The binder covers a face of the target made mostly of β-strands, with hydrophobic side chains and a histidine near its middle and many charged residues around its rim. The target is a cyanobacterial protein containing a calcium/calmodulin-dependent protein kinase II association domain, and the binder is a 68-residue miniprotein that lays two helices across it. All structures and binding outcomes described here are computed, and none is an experimental measurement.

Target sequence: MPSADAVEALGTAWGKALASRDPHKIHALYDKEAVLLATFTNELDTPTEIHNYFVGLTKREGLQVQFDEQNIRILDNDTATNSGLYTFSFIENGKRVFVPARYTFVYAKRGNDWLIVEHHSSVRPEKTDAKSVQK

Starting binder: QDLDGFPPQDQRILEASRQIFLDALREFLEFLAATGGEPDPKLVELYADVVRSSLRAFEIYIRRYARR

Backbone model:
């Protein structure tokens, strides 16, 4: 059985890969048959689609993610989930913009590697928001 | 939706994918119930998009794993 700390480390590694802004490092964390679902996009269910999504996302200056809440479930020796809340941020027009979202990662162990097999990311609705850009 | 016939890891992935859909649906229904009067159509679209896409992901995995 993997520990909760080991599953949390998979999310930390994903966040570090995101901050590197190297789409190959991010995509390497995904299974070949992974499905990525993001707000108002079609399902990204091929390696090319997932890679291209991260090519676009990593063009954002100062791209970061902060995990705000994590709920880790260990399903067996080879399967786990992590769901909760995270906040993307990046610099736009000289200011850091924050985008809170709900997420779920579904992880499966394939050989010696833990890989993302399904990833949901949905932007949380917020009030119209001078506050989210006020810095 | 009979998942008992899949190999154990596949079954667990399918159950997790189904749970993502069910959670998305629950959140949408809770949003509708919490809204007095007419809900904001932009928020309805956002919640509905998540429900649709999560169901679609589950269907994709069912089809893929059934071919194994």
């Amino acid at each position: 059985m993997p520990s909760a700390d080991a599953v949390e480390a998979l999310g930390t590694a994903w966040g570090k890969a995101l901050a590197s802004r190297d789409p190959h490092k991010i995509h390497a964390l995904y299974d070949k048959e992974a499905v990525l679902l993001a707000t108002f996009t079609n399902e990204l269910d091929t390696p090319t689609e997932i890679h291209n999504y991260f090519v676009g996302l990593t063009k954002r200056e100062g791209l970061q993610v902060q995990f705000d809440e994590q709920n880790i479930r260990i399903l067996d020796n080879d399967t786990a989930t992590n769901s909760g809340l995270y906040t993307f941020s990046f610099i736009e027009n000289g200011k850091r913009v924050f985008v809170p979202a709900r997420y779920t990662f579904v992880y499966a162990k394939r050989g010696n590697d833990w890989l993302i097999v399904e990833h949901h990311s949905s932007v949380r609705p917020e009030k119209t928001d001078a506050k989210s850009v006020q810095k | 939706q009979d998942l008992d016939g899949f190999p154990p890891q596949d079954q667990r992935i399918l159950e997790a994918s189904r749970q993502i859909f069910l959670d998305a649906l629950r959140e949408f229904l809770e949003f509708l119930a919490a809204t007095g009067g007419e809900p904001d159509p932009k928020l309805v679209e956002l919640y509905a998009d998540v429900v649709r896409s999560s169901l679609r992901a589950f269907e994709i995995y069912i089809r893929r794993y059934a071919r194994r």

Each step makes its substitutions in the current lead, initially the starting binder, and is judged against that lead.

## Step 1: Q9→R

Q9, in the binder's first helix, hydrogen-bonds to the backbone of target D78 and K109, rests against D78 and forms a further hydrogen bond with R110. Replacing it with arginine is predicted to weaken binding greatly.

R9 keeps none of those bonds and places its positive charge near target R110. The likely explanation is that a neutral amide, able both to donate and to accept hydrogen bonds, suits this site far better than a longer, cationic donor. The lead is unchanged.

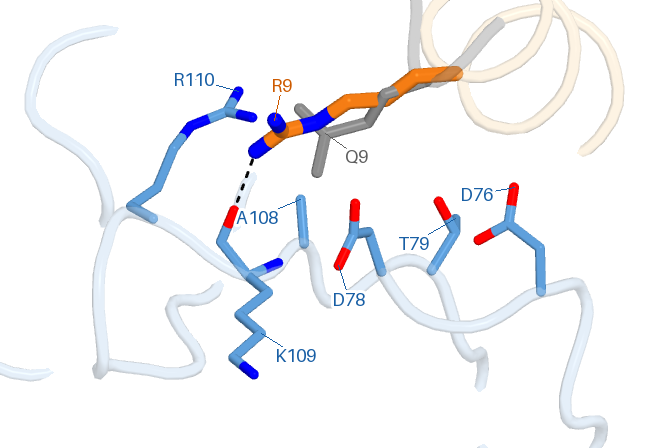
Q9→R beside target D78, K109 and R110, with the old side chain in gray, the new one in orange and target residues in blue. Dashes in these pictures mark polar contacts in a single prediction; the text counts only contacts that most of the models share.

## Step 2: Y61→R/R64→E

Both positions lie in the second helix. Y61 contacts target V35 and E118 and hydrogen-bonds to the backbone of E33, V35 and V117, while R64 bonds to the backbone of target E33 and D45. The double variant comes out about level in the prediction and is not carried forward.

R61 retains the bond to V117 and forms a salt bridge with E118, whereas E64 loses the arginine's bonds and sits near the like charge of D45. A gain at one position may offset a loss at the other, though this step alone cannot separate them.

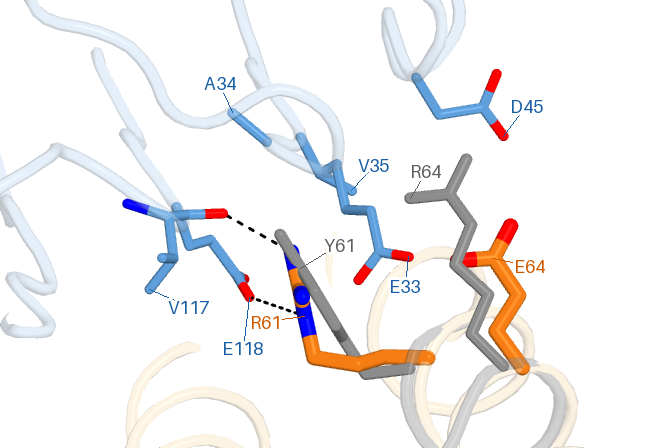
Y61→R/R64→E with target E33, V35, D45, V117 and E118.

## Step 3: Y65→K

Y65, near the end of the second helix, only grazes target E33 and R110. Lysine here is expected to hurt, and the tyrosine stays.

K65 forms a salt bridge with E33 but also approaches the positive R110, and binder Y61 loses its bonds to the backbone of E33 and V35. Where the target presents opposite charges side by side, attraction to one may be paid for by repulsion from the other.

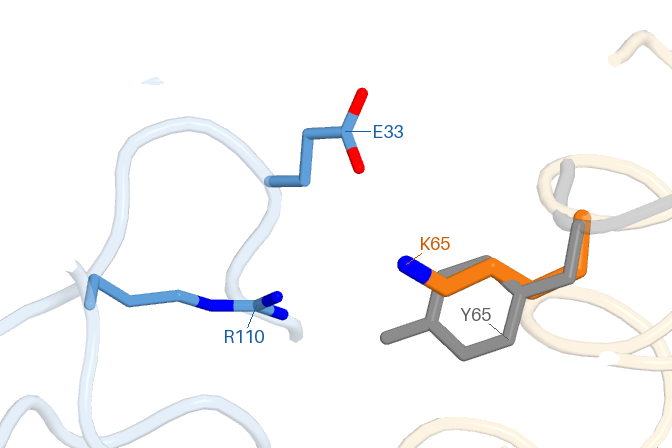
Y65→K with target E33 and R110.

## Step 4: R64→M

Methionine replaces the arginine that bonds to the backbone of target E33 and D45. The substitution is disfavored by the calculation and is dropped.

M64 lies against E33 but cannot donate hydrogen bonds from its side chain, and the bond from binder Y61 to E33 also disappears. Nonpolar contact seems a poor exchange for a positively charged donor at this acidic edge.

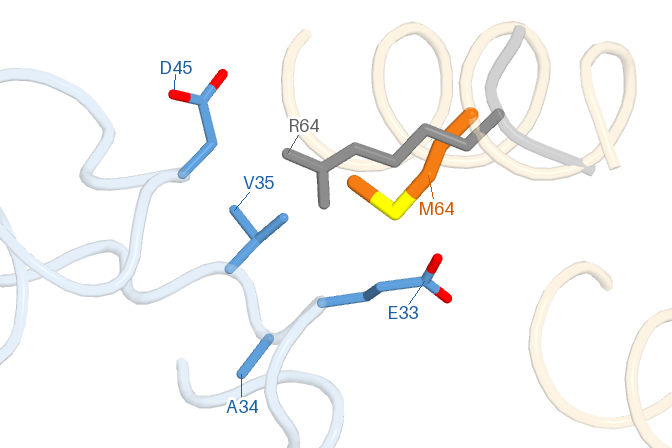
R64→M with target E33, V35 and D45.

## Step 5: R12→Y/R52→F

R12, in the first helix, lies across target L75, D76 and T79, forms salt bridges with D76 and D78, and hydrogen-bonds to T79. R52, in the second helix, just brushes target E43. With both made aromatic, the design comes out far behind in the prediction, so the arginines remain.

Y12 covers the same residues without the polar interactions, and F52 finds no stable contact. Position 12 is the more obvious suspect because it gives up more, but the substitutions are not isolated here.

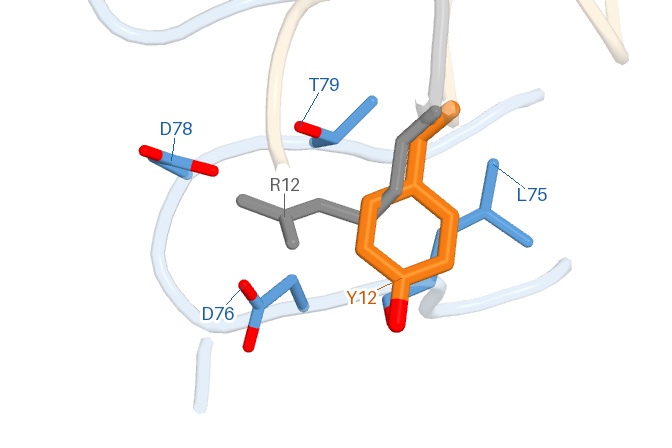
R12→Y with target L75, D76, D78 and T79.

## Step 6: R64→E

The glutamate from step 2 now appears alone, again removing the arginine's bonds to the backbone of target E33 and D45. This variant is much less likely to bind, by the model, and is set aside.

E64 makes no lasting contact with the target. An acid cannot replace the donated hydrogen bonds and is probably repelled by the nearby carboxylates. Since the same substitution accompanied Y61→R with no net cost, R61 appears to have compensated for it in that pairing.

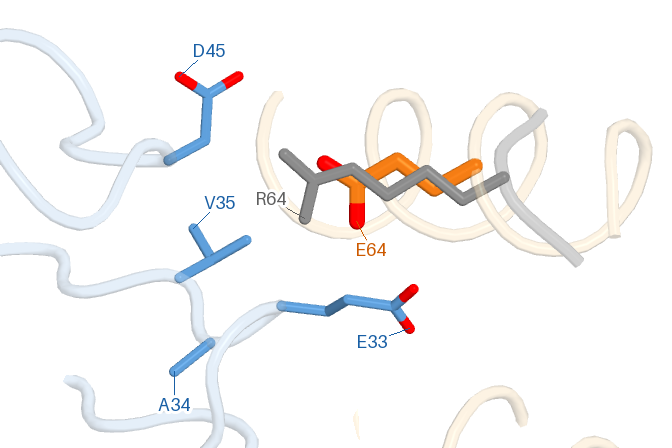
R64→E with target E33, V35 and D45.

## Step 7: Q9→W

Tryptophan takes the place of the glutamine that bonds to target D78, K109 and R110. It is expected to hurt severely, and Q9 is retained.

The model cannot place this variant on the target with confidence, so its contacts cannot be read. A bulky, rigid indole plausibly fails to fit where the slender amide reaches the target's backbone.

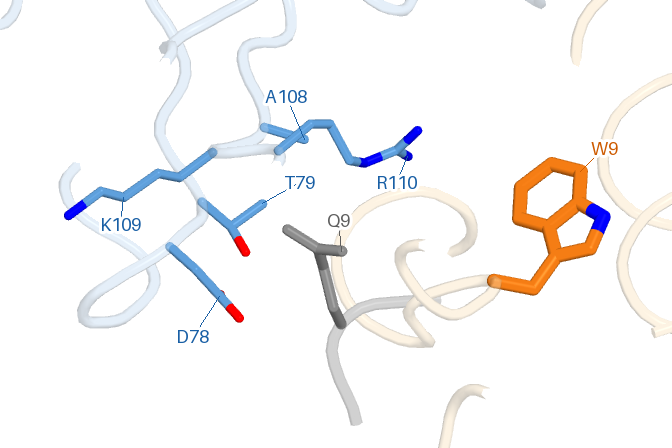
Q9→W laid onto the earlier design's pose, with target D78, K109 and R110.

## Step 8: R12→K/E45→L

This step alters R12, with its salt bridges to target D76 and D78, and binder E45, which rests on target F40 from the second helix. Together the substitutions are predicted to weaken binding, leaving the lead as it is.

K12 keeps the positive charge yet touches only T79, and L45, although hydrophobic, scarcely reaches F40. Lysine may lack the broad, flat guanidinium group needed to span the patch, but either substitution could contribute to the loss.

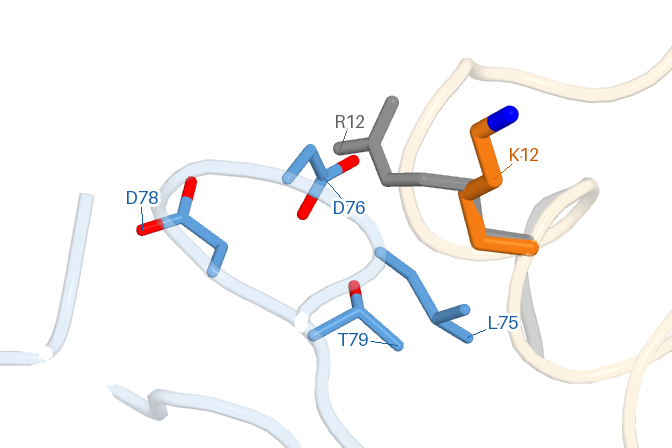
R12→K with target L75, D76, D78 and T79.

## Step 9: Q9→E/S53→T

Q9 supplies the hydrogen bonds to target D78, K109 and R110, while S53, in the second helix, makes only glancing contact with target L37 and E43. The pair is strongly disfavored by the calculation and is discarded.

No reliable bound arrangement emerges. Glutamate has nearly the shape of glutamine, but loses its side-chain donor and would bring negative charge close to D78. That reading agrees with the other substitutions at position 9, although T53 may share the blame.

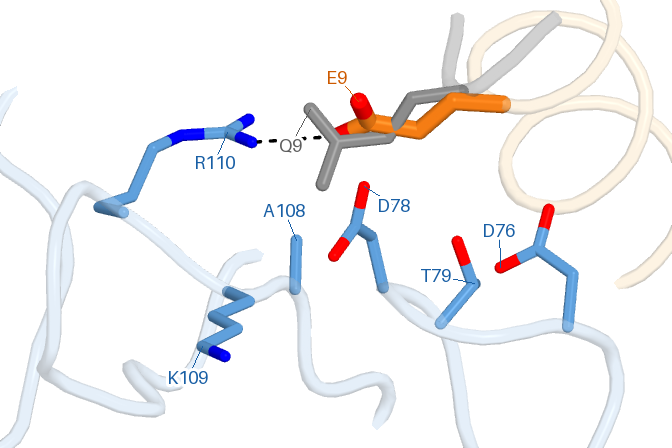
Q9→E with target D78, K109 and R110.

## Step 10: R12→F

Phenylalanine is the sole change, replacing the arginine that lies on target L75, D76 and T79 and pairs with D76 and D78. The variant falls far behind in the prediction, and R12 stays.

Like tyrosine, F12 preserves the packing and loses the salt bridges and the hydrogen bond to T79. Covering this acidic patch is apparently not enough. The result also suggests that position 12 could account for the decline in step 5.

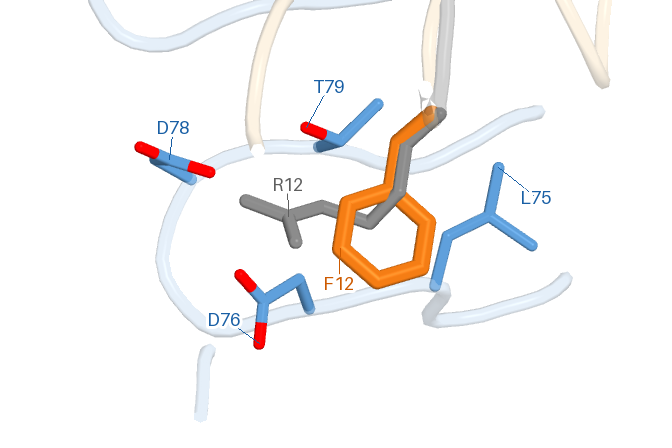
R12→F with target L75, D76, D78 and T79.

## Step 11: V50→D

V50, in the second helix, is only just in contact with target S122. Aspartate at this position is predicted to strengthen binding, and the variant becomes the current lead.

D50 hydrogen-bonds to target H120 and S122 and also packs against the histidine. Elsewhere, binder R52 gains a bond to the backbone of target T41, and binder L43 reaches A130. The benefit probably comes from giving polar groups on the strand a short, well-placed partner, which valine could not be.

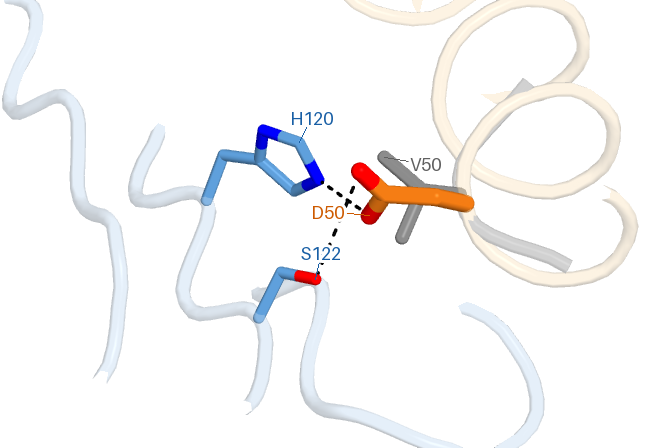
V50→D with target H120 and S122.

## Step 12: Y47→R/Y61→L

Y47, in the second helix, rests on target P125. Y61 packs against target V35 and E118 and bonds to the backbone of E33, V35 and V117. Exchanging both tyrosines is favored by the calculation, and both substitutions join D50 in the current lead.

The contacts do not readily explain the gain. L61 keeps the packing without the hydrogen bonds, R47 comes near the like charge of target R102, and binder R12 loses its salt bridge to D76. Binder I13 and R64 do gain packing on target A108 and D45, respectively, so the helices may settle better, but neither substitution can be credited alone.

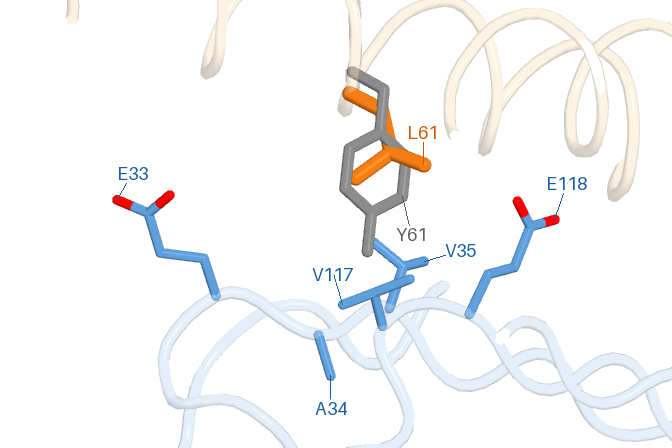
Y61→L with target E33, V35, V117 and E118.

## Step 13: Y65→F

In the current lead, Y65 lightly touches target E33, R110 and V117. Removing its hydroxyl is expected to make little difference, and the lead keeps the tyrosine.

F65 has no persistent target contact, and binder L61 loses its packing on E118. The hydroxyl seems dispensable, which suggests that the trouble with lysine in step 3 lay in the added charge or the missing ring.

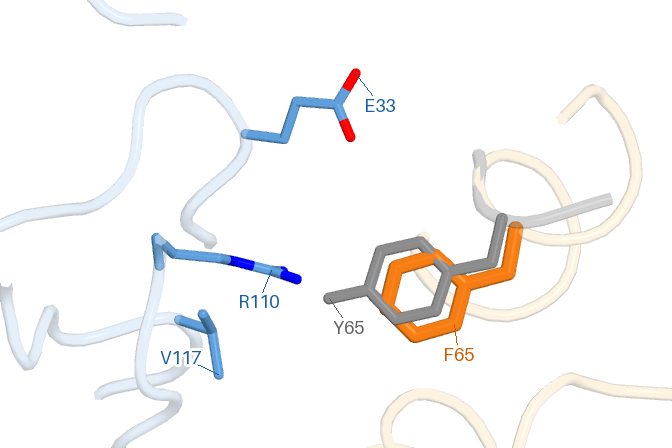
Y65→F with target E33, R110 and V117.

## Step 14: S54→T

S54, a helical turn beyond D50, hardly reaches target L37. Threonine is expected to help, and it is carried into the current lead.

T54 packs on both L37 and H120, so its extra methyl group probably fills a small gap between them. Binder D50 hydrogen-bonds to H120 but no longer packs on it, and binder E45 and D49 lose contacts with target F40. Closer fit at the center seems to outweigh those losses at the edge.

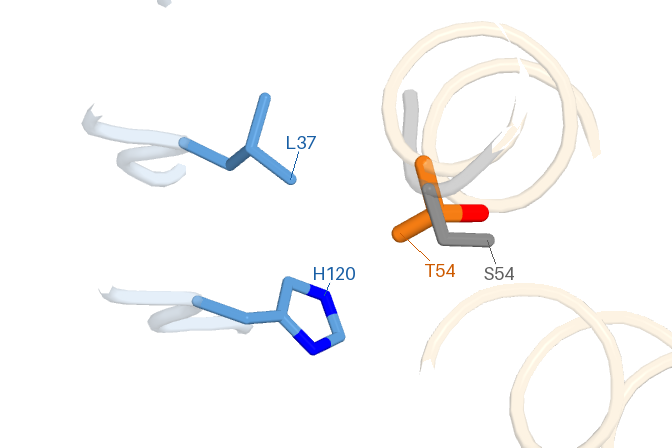
S54→T with target L37 and H120.

## Step 15: S53→Q/R64→K

S53 has only marginal contact with target L37. R64 bonds to the backbone of target E33 and D45 and, in this lead, also packs and forms a salt bridge with D45. The calculation has no clear preference between this variant and the current lead, which is kept.

Q53 reaches the backbone of target T41. K64 preserves the backbone bonds and leans on E33, but lacks the salt bridge. Lysine may therefore do much of what arginine does here, unless Q53 is masking a cost.

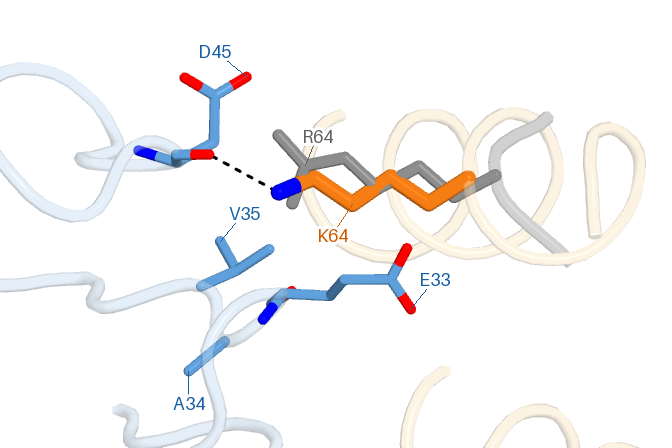
R64→K with target E33, V35 and D45.

## Step 16: T54→V

T54 sits against target L37 and H120, and valine swaps its hydroxyl for a methyl group with little change in shape. The result is less likely to bind, by the model, so threonine stays.

V54 touches H120 but loses L37, and binder L43 slips off target P125. With both serine and valine behind threonine, the site appears to prefer branching and a hydroxyl together, although no hydrogen bond from T54 is seen to explain this.

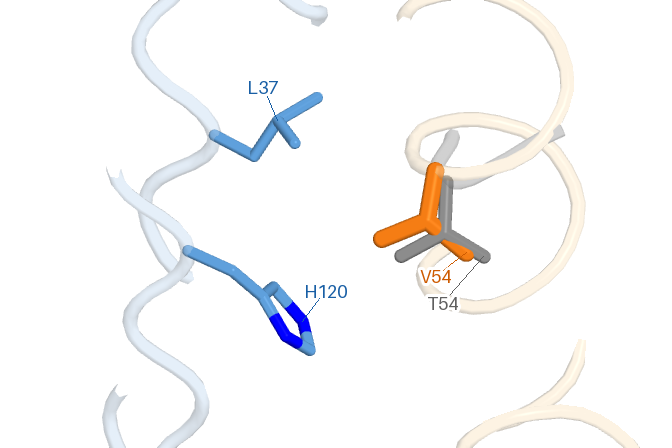
T54→V with target L37 and H120.

## The resulting design

The best design overall is the lead from step 14, carrying Y47→R/V50→D/S54→T/Y61→L. It comes out far ahead of the starting binder in the prediction, and its interface is modelled with confidence.

Final binder: QDLDGFPPQDQRILEASRQIFLDALREFLEFLAATGGEPDPKLVELRADDVRSTLRAFEILIRRYARR

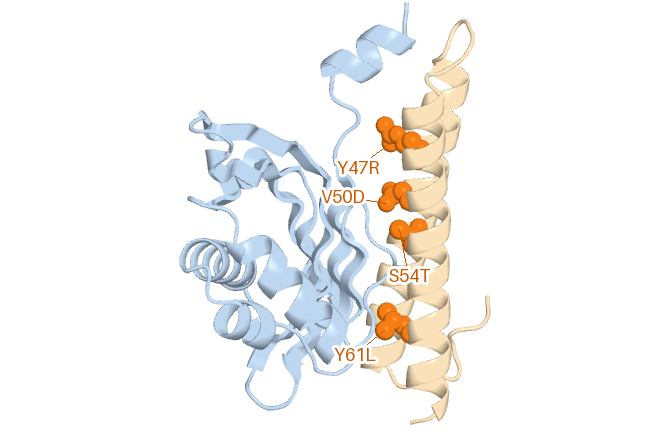
The final complex, with the target in pale blue, the binder in pale orange and side chains that differ from the start as orange spheres.

## What this target wants

Along the first helix, the predictions favor glutamine at binder position 9, bonding to target D78, K109 and R110, and arginine at 12, lying over L75, D76 and T79. The salt bridges of R12 are absent from the final model, so its value may lie in its shape as well as its charge. Binder I13, A16 and I20 provide nonpolar contact with the strands, while S17 and E27 pair with target E118 and R102, although none of these positions was varied.

Along the second helix, the predictions favor a short hydrogen-bond acceptor, aspartate, at 50 for target H120 and S122, and threonine at 54 against L37 and H120. Position 64 is best served by a positively charged donor for the backbone of E33 and D45. Leucine at 61, packing on V35 and E118, is favored together with arginine at 47, and their separate contributions are unknown.

The calculations argue against charge or bulk at 9, aromatic rings at 12, valine at 54, methionine or an uncompensated acid at 64, and lysine at 65 between target E33 and R110. The clearest predicted gains from single substitutions come where a binder residue barely reaches the middle of the sheet and a small change gives it a suitable partner.